The target is large ribosomal subunit protein uL29 from Pseudomonadota: MSAKDLRTKSAAELQKELLDLRREQFNLRMARATGQAAKPDQFSKVRRNIARLKTVQGEQRRAAKGK

The starting nanobody, numbered sequentially along its chain, is: EVQLVESGGGLVQPGRSLTLSCAASGSSSSTYIRGWYRQAPGKQRELVAAILDELINSADSVKGRFTISRDNAKNSIYLQMNSLRPEDTALYYCARLSLDADEDDYWGQGTQVTVSS

In silico complex, binder last:
């Protein structure tokens, strides 16, 4: 999911997506610690999407407060 | 550096209860996964229970019997183990797992739980 797509979403939609991504990240980390090989592309993708989403959330919060 | 110290293990009869504790050195934070894993001889390490903020997950084999909890003031997590069975016999490790790939994971040395008549 690109930052451009995320910028079209409401604050509530972004928060729901963040919680879904955090749950996915939690599950991946727990499985990795059992010695099972996690899929590296999935882990990296989730981490990048969380970072993009947090960046867009910050942009929205600053825009809402006024410059 | 973070150190994790488990305690509370021991030898108990089937059907009894134990509480495991894991104290961590360093600052308390809800941004890390805190959890319990176990490994019996000759078997793979398996998840027992873990907590991240309000998210909790536990193995199907222990649901309804084991409960994970945390005390941020003491920088500790606990595992309440009820209705213990012989198949729960294992070395129990506490862990602190970072969500950030740039930070290290930390493991305790383990505390032995033996359930035997």

All structures and outcomes here are computed predictions, not measurements.

The first variant, I33L/L52V, swaps the binder's Ile33 in CDR1 and Leu52 in CDR2. The starting design has no reliable pose on the target, so what they touch is unknown. The predicted grip loosens, and the starting design remains the baseline. Both swaps keep a hydrophobic side chain while changing its branching, but the variant has no dependable pose either, so contacts can't explain the loss.

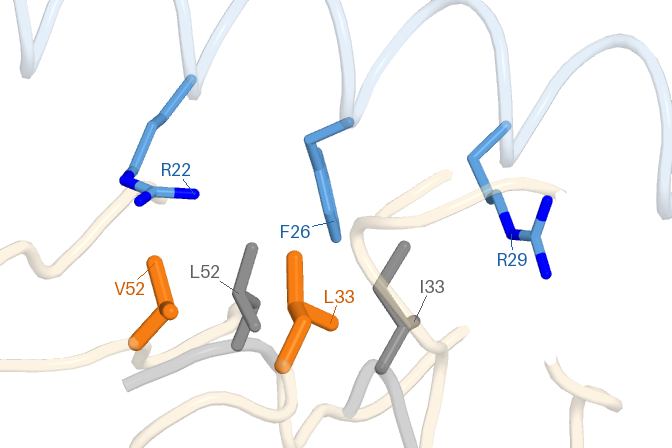
I33L/L52V near target Arg22, Phe26 and Arg29, with old side chains in gray, new ones in orange and target residues in blue. Dashes in these pictures mark polar contacts in a single prediction; the text goes by what most predictions agree on, which may be fewer bonds.

L97Y/S98D/L99Y rewrites part of CDR3, putting tyrosines in place of two leucines and an acid between them. The modelled outcome for engagement of the target is a loss, and the swaps are dropped. The loop becomes bulkier and more polar, though where it sits on the target is uncertain.

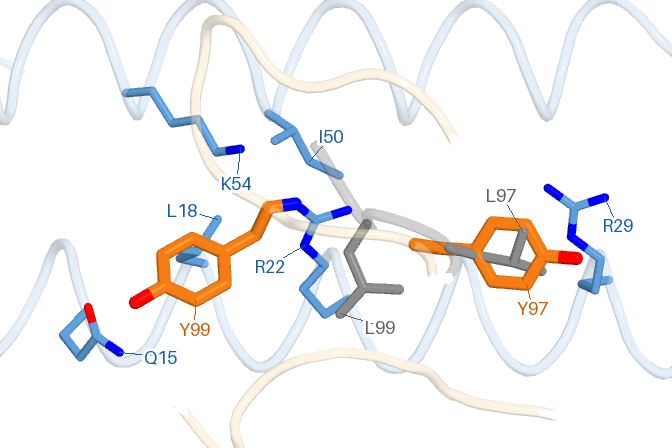
L97Y and L99Y, with the old binder laid onto the new pose, near target Gln15, Leu18, Arg22, Arg29, Ile50 and Lys54.

I33V/L52I/A101K shortens Ile33, reshapes Leu52 and adds a positive charge to CDR3. The prediction is that this leaves the binder holding less tightly, so the baseline stands. A lysine could be unwelcome on such a basic target, but without a trustworthy pose that is a guess.

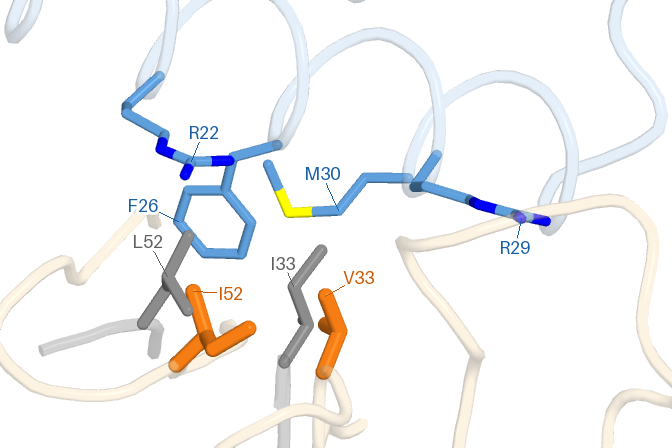
I33V and L52I near target Arg22, Phe26, Arg29 and Met30.

A50S/N57Y adds a hydroxyl at Ala50 and replaces Asn57 with an aromatic ring, both in CDR2. The computed grip neither tightens nor loosens to speak of, and neither swap is kept. Tyrosine offers more surface for packing, yet this pair doesn't settle the binder into a pose.

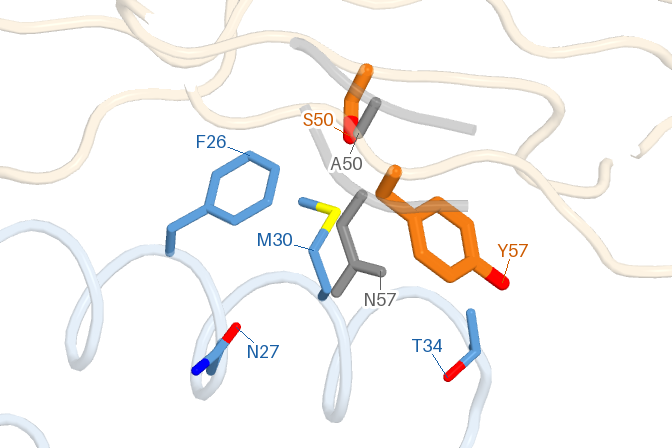
A50S/N57Y near target Phe26, Asn27, Met30 and Thr34.

L55Y/D105Q makes CDR2's Leu55 aromatic and removes the charge of CDR3's Asp105. For predicted engagement, the result is essentially no change, and the baseline stays. With the placement still unresolved, there is no telling whether the swaps are both harmless or cancel out.

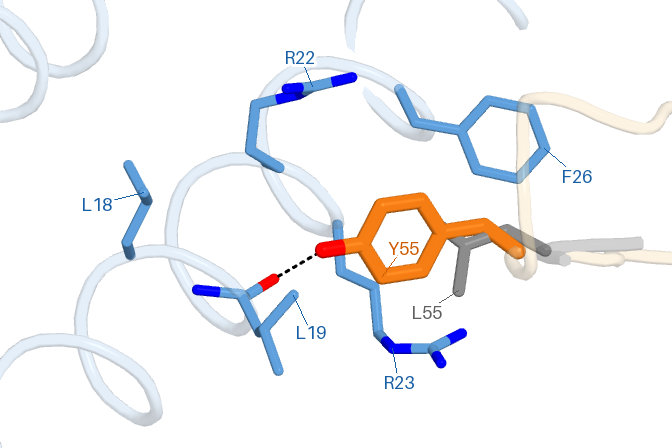
L55Y near target Leu18, Leu19, Arg22, Arg23 and Phe26.

D53Y/A101G trades the acidic Asp53 in CDR2 for tyrosine and strips the methyl group from Ala101. The variant is expected to bind about as tightly as the baseline and is set aside. Glycine should give CDR3 more freedom, but no clear binding mode emerges.

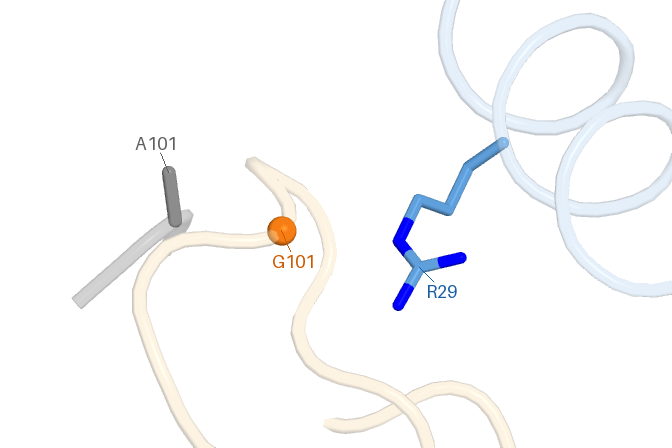
A101G near target Arg29, with the old binder laid onto the new pose.

I33W/L99S puts a large indole in CDR1 and shrinks Leu99 in CDR3 to a small polar residue. The modelled grip loosens, so both are discarded. Crowding at 33 or lost hydrophobic surface at 99 could be responsible, though there are no reliable contacts to check either idea against.

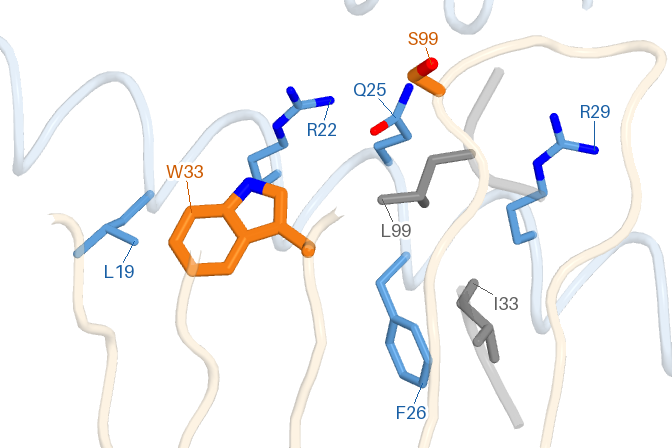
I33W/L99S near target Leu19, Arg22, Gln25, Phe26 and Arg29.

A50M/L52I lengthens Ala50 and moves the branch point of Leu52 next to the backbone. The predicted outcome for engagement is a loss, leaving the baseline as it is. The pose remains too uncertain to show why.

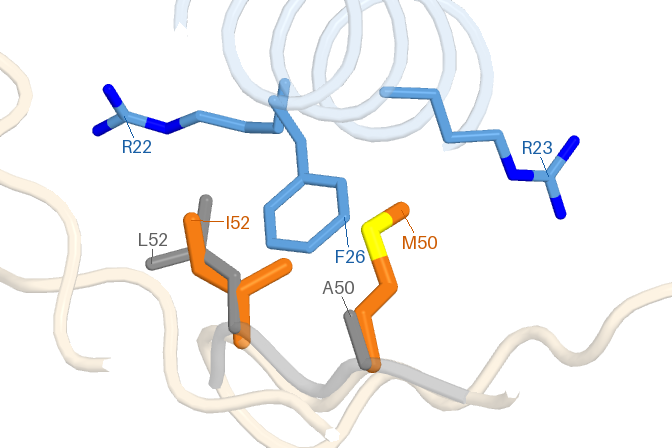
A50M/L52I near target Arg22, Arg23 and Phe26, with the old binder laid onto the new pose.

I33V/I51N/L97V alters every CDR, trimming Ile33 and Leu97 and making Ile51 polar. By the prediction, the binder probably holds less tightly, and none of these is kept. Each swap removes hydrophobic bulk, which might matter either to the nanobody's own packing or to an interface that is still undefined.

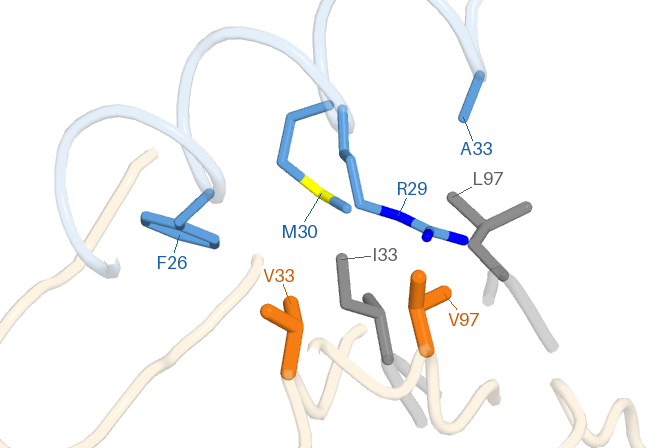
I33V and L97V near target Phe26, Arg29, Met30 and Ala33.

N57Y/A101P pairs a tyrosine in CDR2 with a proline in CDR3, replacing residues that have no assignable contacts. The predicted grip tightens, and this variant becomes the baseline. There is now a credible pose against the target's helices. The binder's Tyr57 lies against target Phe26, Met30 and Thr34, while its Pro101 meets target Arg32 and Phe43.

An aromatic ring suits a patch built around phenylalanine and methionine, and proline may stiffen CDR3 while adding a compact nonpolar surface. Tyr57 brings no gain in A50S/N57Y, however, so the proline may be doing the work, the two may cooperate, or Ser50 may mask a benefit.

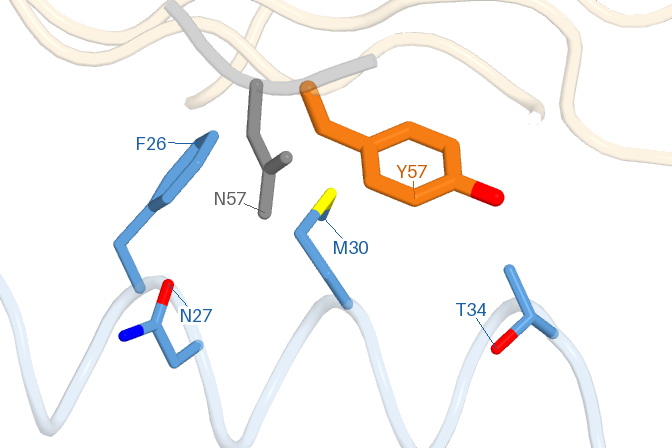
N57Y near target Phe26, Asn27, Met30 and Thr34.

T31D/L55F changes Thr31 in CDR1, which has no consistent contact, and Leu55, which rests on target Arg23 and Phe26. The computed outcome for engagement is an improvement, and both swaps carry forward. Asp31 forms a salt bridge with target Arg22, and the binder's unchanged Asp53 now pairs with that arginine too. Phe55 keeps the leucine's partners and extends to target Leu19 and Arg22.

The chemistry looks complementary: acids meet the charged tip of an arginine, while a flat ring can cover its hydrocarbon stem and the nonpolar residues nearby. Either swap, or both, could account for the gain.

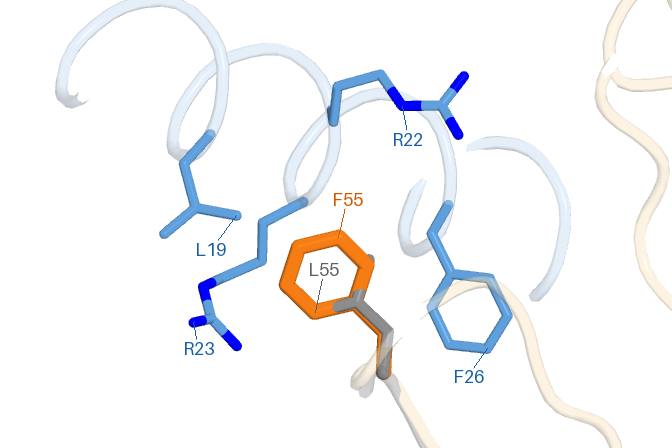
L55F near target Leu19, Arg22, Arg23 and Phe26.

A50G/Y57V shrinks Ala50, which touches target Met30, and Tyr57, which covers target Phe26, Met30 and Thr34. This is predicted to leave the binder attached less tightly, so the baseline holds. Gly50 only grazes Phe26 and Met30, and Val57 keeps those partners but falls short of Thr34. The binder's framework Tyr37 picks up packing with target Met30 and Ala33 and a hydrogen bond to the Met30 backbone, while Asp31 loses its bridge to target Arg22. The smaller side chains may let the binder shift, with the new contacts failing to repay what is lost.

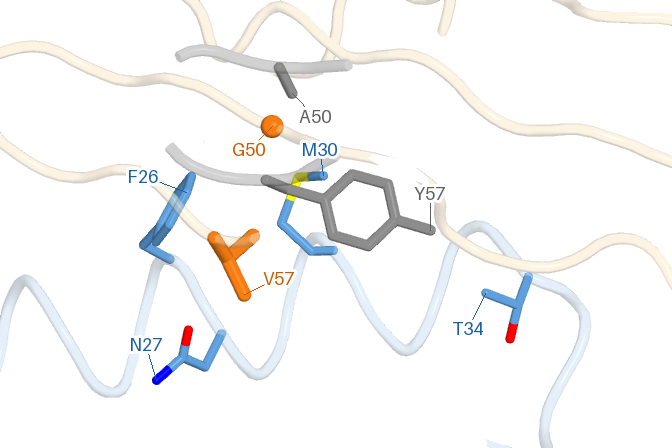
A50G/Y57V near target Phe26, Asn27, Met30 and Thr34.

S98G/D104W replaces Ser98, whose backbone hydrogen-bonds to target Arg29, and Asp104, a CDR3 residue with no regular partner on the target. The modelled grip stays about the same, and the swaps are left behind. Gly98 makes the same hydrogen bond, as one would expect of an interaction that needs no side chain. Trp104 finds no lasting contact, so its large ring apparently has nothing to contribute.

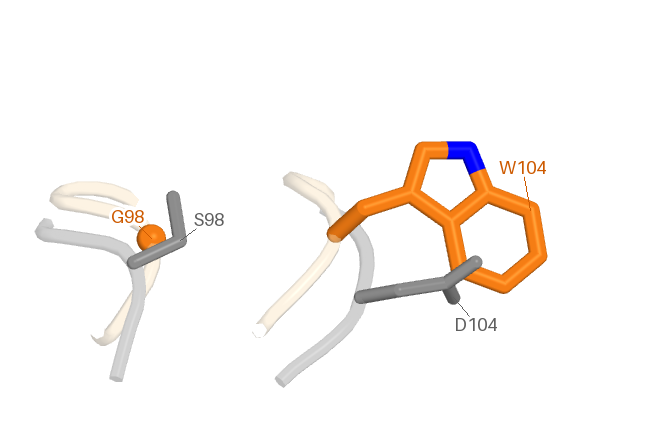
S98G/D104W, with no target residue close enough to be drawn.

D53G/E54I removes neighbouring acids from CDR2: Asp53, bridged to target Arg22, and Glu54, which brushes target Leu19. The outcome for predicted engagement is no real change, and the baseline keeps both acids. Gly53 loses the bridge, and Ile54 only skims target Leu19 and Arg23. Perhaps the bridge is dispensable while the binder's Asp31 serves the same arginine, or perhaps the isoleucine offsets its loss.

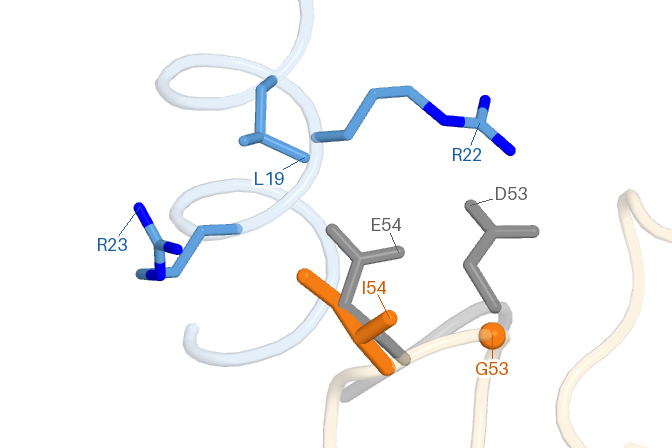
D53G/E54I near target Leu19, Arg22 and Arg23.

L52P/F55Y changes Leu52, which sits on target Phe26, and Phe55, which spans target Leu19, Arg22, Arg23 and Phe26. The binder is predicted to hold far less tightly, and the variant is rejected. It no longer has a reliable pose. Proline removes a backbone NH and restricts the chain, so it plausibly distorts CDR2 as well as giving up the leucine's packing. The added hydroxyl at 55 could also contribute, although Tyr55 appears in an earlier, neutral variant.

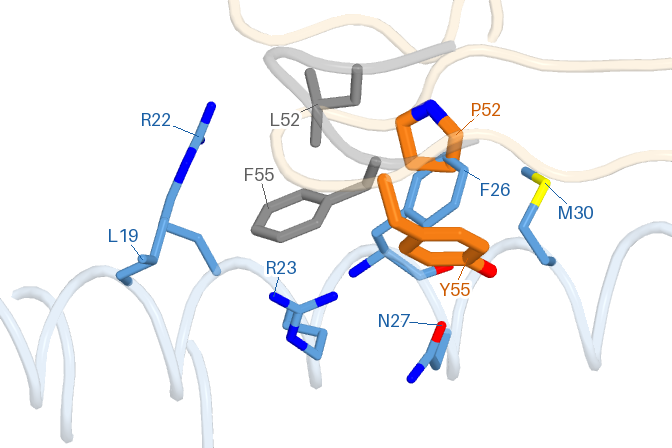
L52P/F55Y, laid onto the earlier design's pose, near target Leu19, Arg22, Arg23, Phe26, Asn27 and Met30.

I33V/S98P trims Ile33, which contacts target Phe26, Arg29 and Met30, and puts proline where Ser98 makes its backbone bond to Arg29. The computed grip is neither appreciably tighter nor looser, so the baseline is unchanged. Val33 keeps Phe26 and Met30 but lets go of Arg29, which the binder's Leu99 now leans on. Pro98 preserves the hydrogen bond, presumably through its carbonyl, while framework Leu47 loses touch with target Met30. It looks like an even trade of contacts.

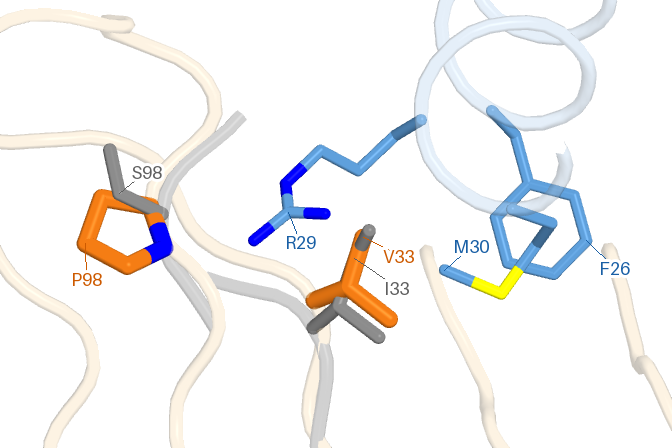
I33V/S98P near target Phe26, Arg29 and Met30.

D31G/L52T/S98T replaces the binder's Asp31, Leu52 and Ser98, which engage target Arg22, Phe26 and Arg29 respectively. The modelled outcome for engagement is a large loss, and nothing carries forward. The pose becomes uncertain again. Since position 98 keeps its bond as either glycine or proline, the likelier causes are the missing charge at 31 and the shorter, more polar residue at 52, though their effects can't be separated.

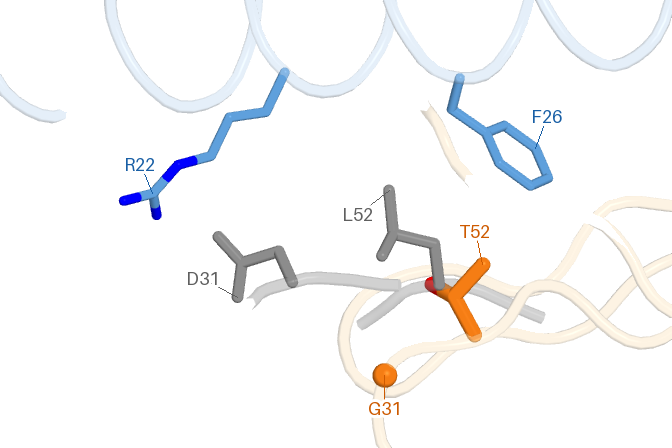
D31G and L52T near target Arg22 and Phe26.

S30G/I33V/D53E changes Ser30 in CDR1, which has no stable contact, Ile33 on target Phe26, Arg29 and Met30, and Asp53, which pairs with target Arg22. This is expected to leave the binder holding more tightly, and it becomes the baseline. Gly30 still has no steady partner, Val33 retains Phe26 and Met30, and Glu53 maintains the salt bridge. In CDR3, Leu99 gains target Arg29 and Phe43, and Pro101 moves from Phe43 to target Arg47.

Glutamate's extra reach may preserve the bridge while the binder settles, and glycine may relax CDR1. Val33 also accompanies the contact between Leu99 and target Arg29 in the neutral I33V/S98P variant, so it may make room for that leucine without explaining the gain by itself.

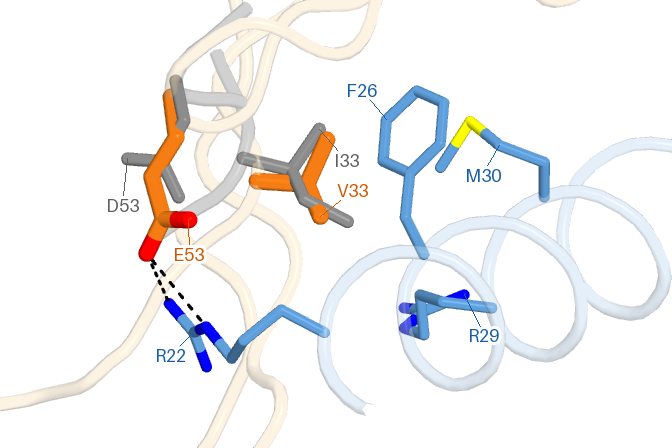
I33V and D53E near target Arg22, Phe26, Arg29 and Met30.

Y57S/D105W exchanges Tyr57, on target Phe26, Met30 and Thr34, for serine, and Asp105, salt-bridged to target Arg29, for tryptophan. The predicted grip loosens sharply, and the baseline stays. Ser57 reaches only Phe26, and Trp105 lies against target Met30 and Ala33 with the bridge gone. Elsewhere, the binder's Leu52 loses target Arg22, its Leu99 loses Phe43, and its Pro101 returns from Arg47 to Arg32 and Phe43. A new backbone hydrogen bond from binder Glu103 to target Arg29 doesn't rescue it. The likely cost is giving up aromatic coverage and a charge pair at once.

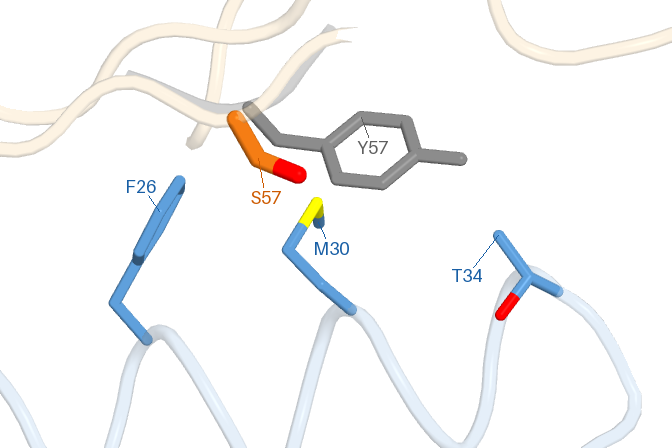
Y57S near target Phe26, Met30 and Thr34.

The best design overall is therefore S30G/T31D/I33V/D53E/L55F/N57Y/A101P: EVQLVESGGGLVQPGRSLTLSCAASGSSSGDYVRGWYRQAPGKQRELVAAILEEFIYSADSVKGRFTISRDNAKNSIYLQMNSLRPEDTALYYCARLSLDPDEDDYWGQGTQVTVSS

It is predicted to engage the target far better than the starting nanobody, with moderate confidence in the modelled interface.

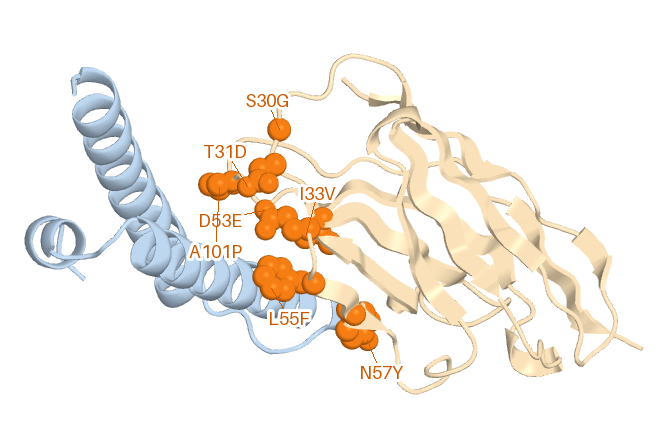
The whole final complex, with the target in pale blue, the binder in pale orange and side chains that differ from the start as orange spheres.

What the predictions favor against this target is hydrophobic cover over its Phe26 and Met30, with acids placed for the nearby arginines. On the binder, that means aromatic rings at 55 and 57, with Phe55 reaching toward target Leu19 and Arg23 and Tyr57 toward target Thr34. The binder's Val33, Leu47, Ala50 and Leu52 fill in around the same patch. Its Asp31 and Glu53 pair with target Arg22, though the acid at 53 seems dispensable, and its Asp105 pairs with target Arg29.

In CDR3, the favored design has leucines at 97 and 99 against target Arg29, the latter also reaching target Gln25 and Phe43, and a proline at 101 against target Arg47. Position 98 works through its backbone and appears to tolerate quite different residues, while extra bulk at 104 shows no benefit.

The predictions argue against shrinking Tyr57, removing the acid at 31 or 105, or disturbing Leu52, where every variant carrying a replacement fares worse. Each of those swaps comes bundled with others, so they are best read as warnings about a position rather than as its individual cost.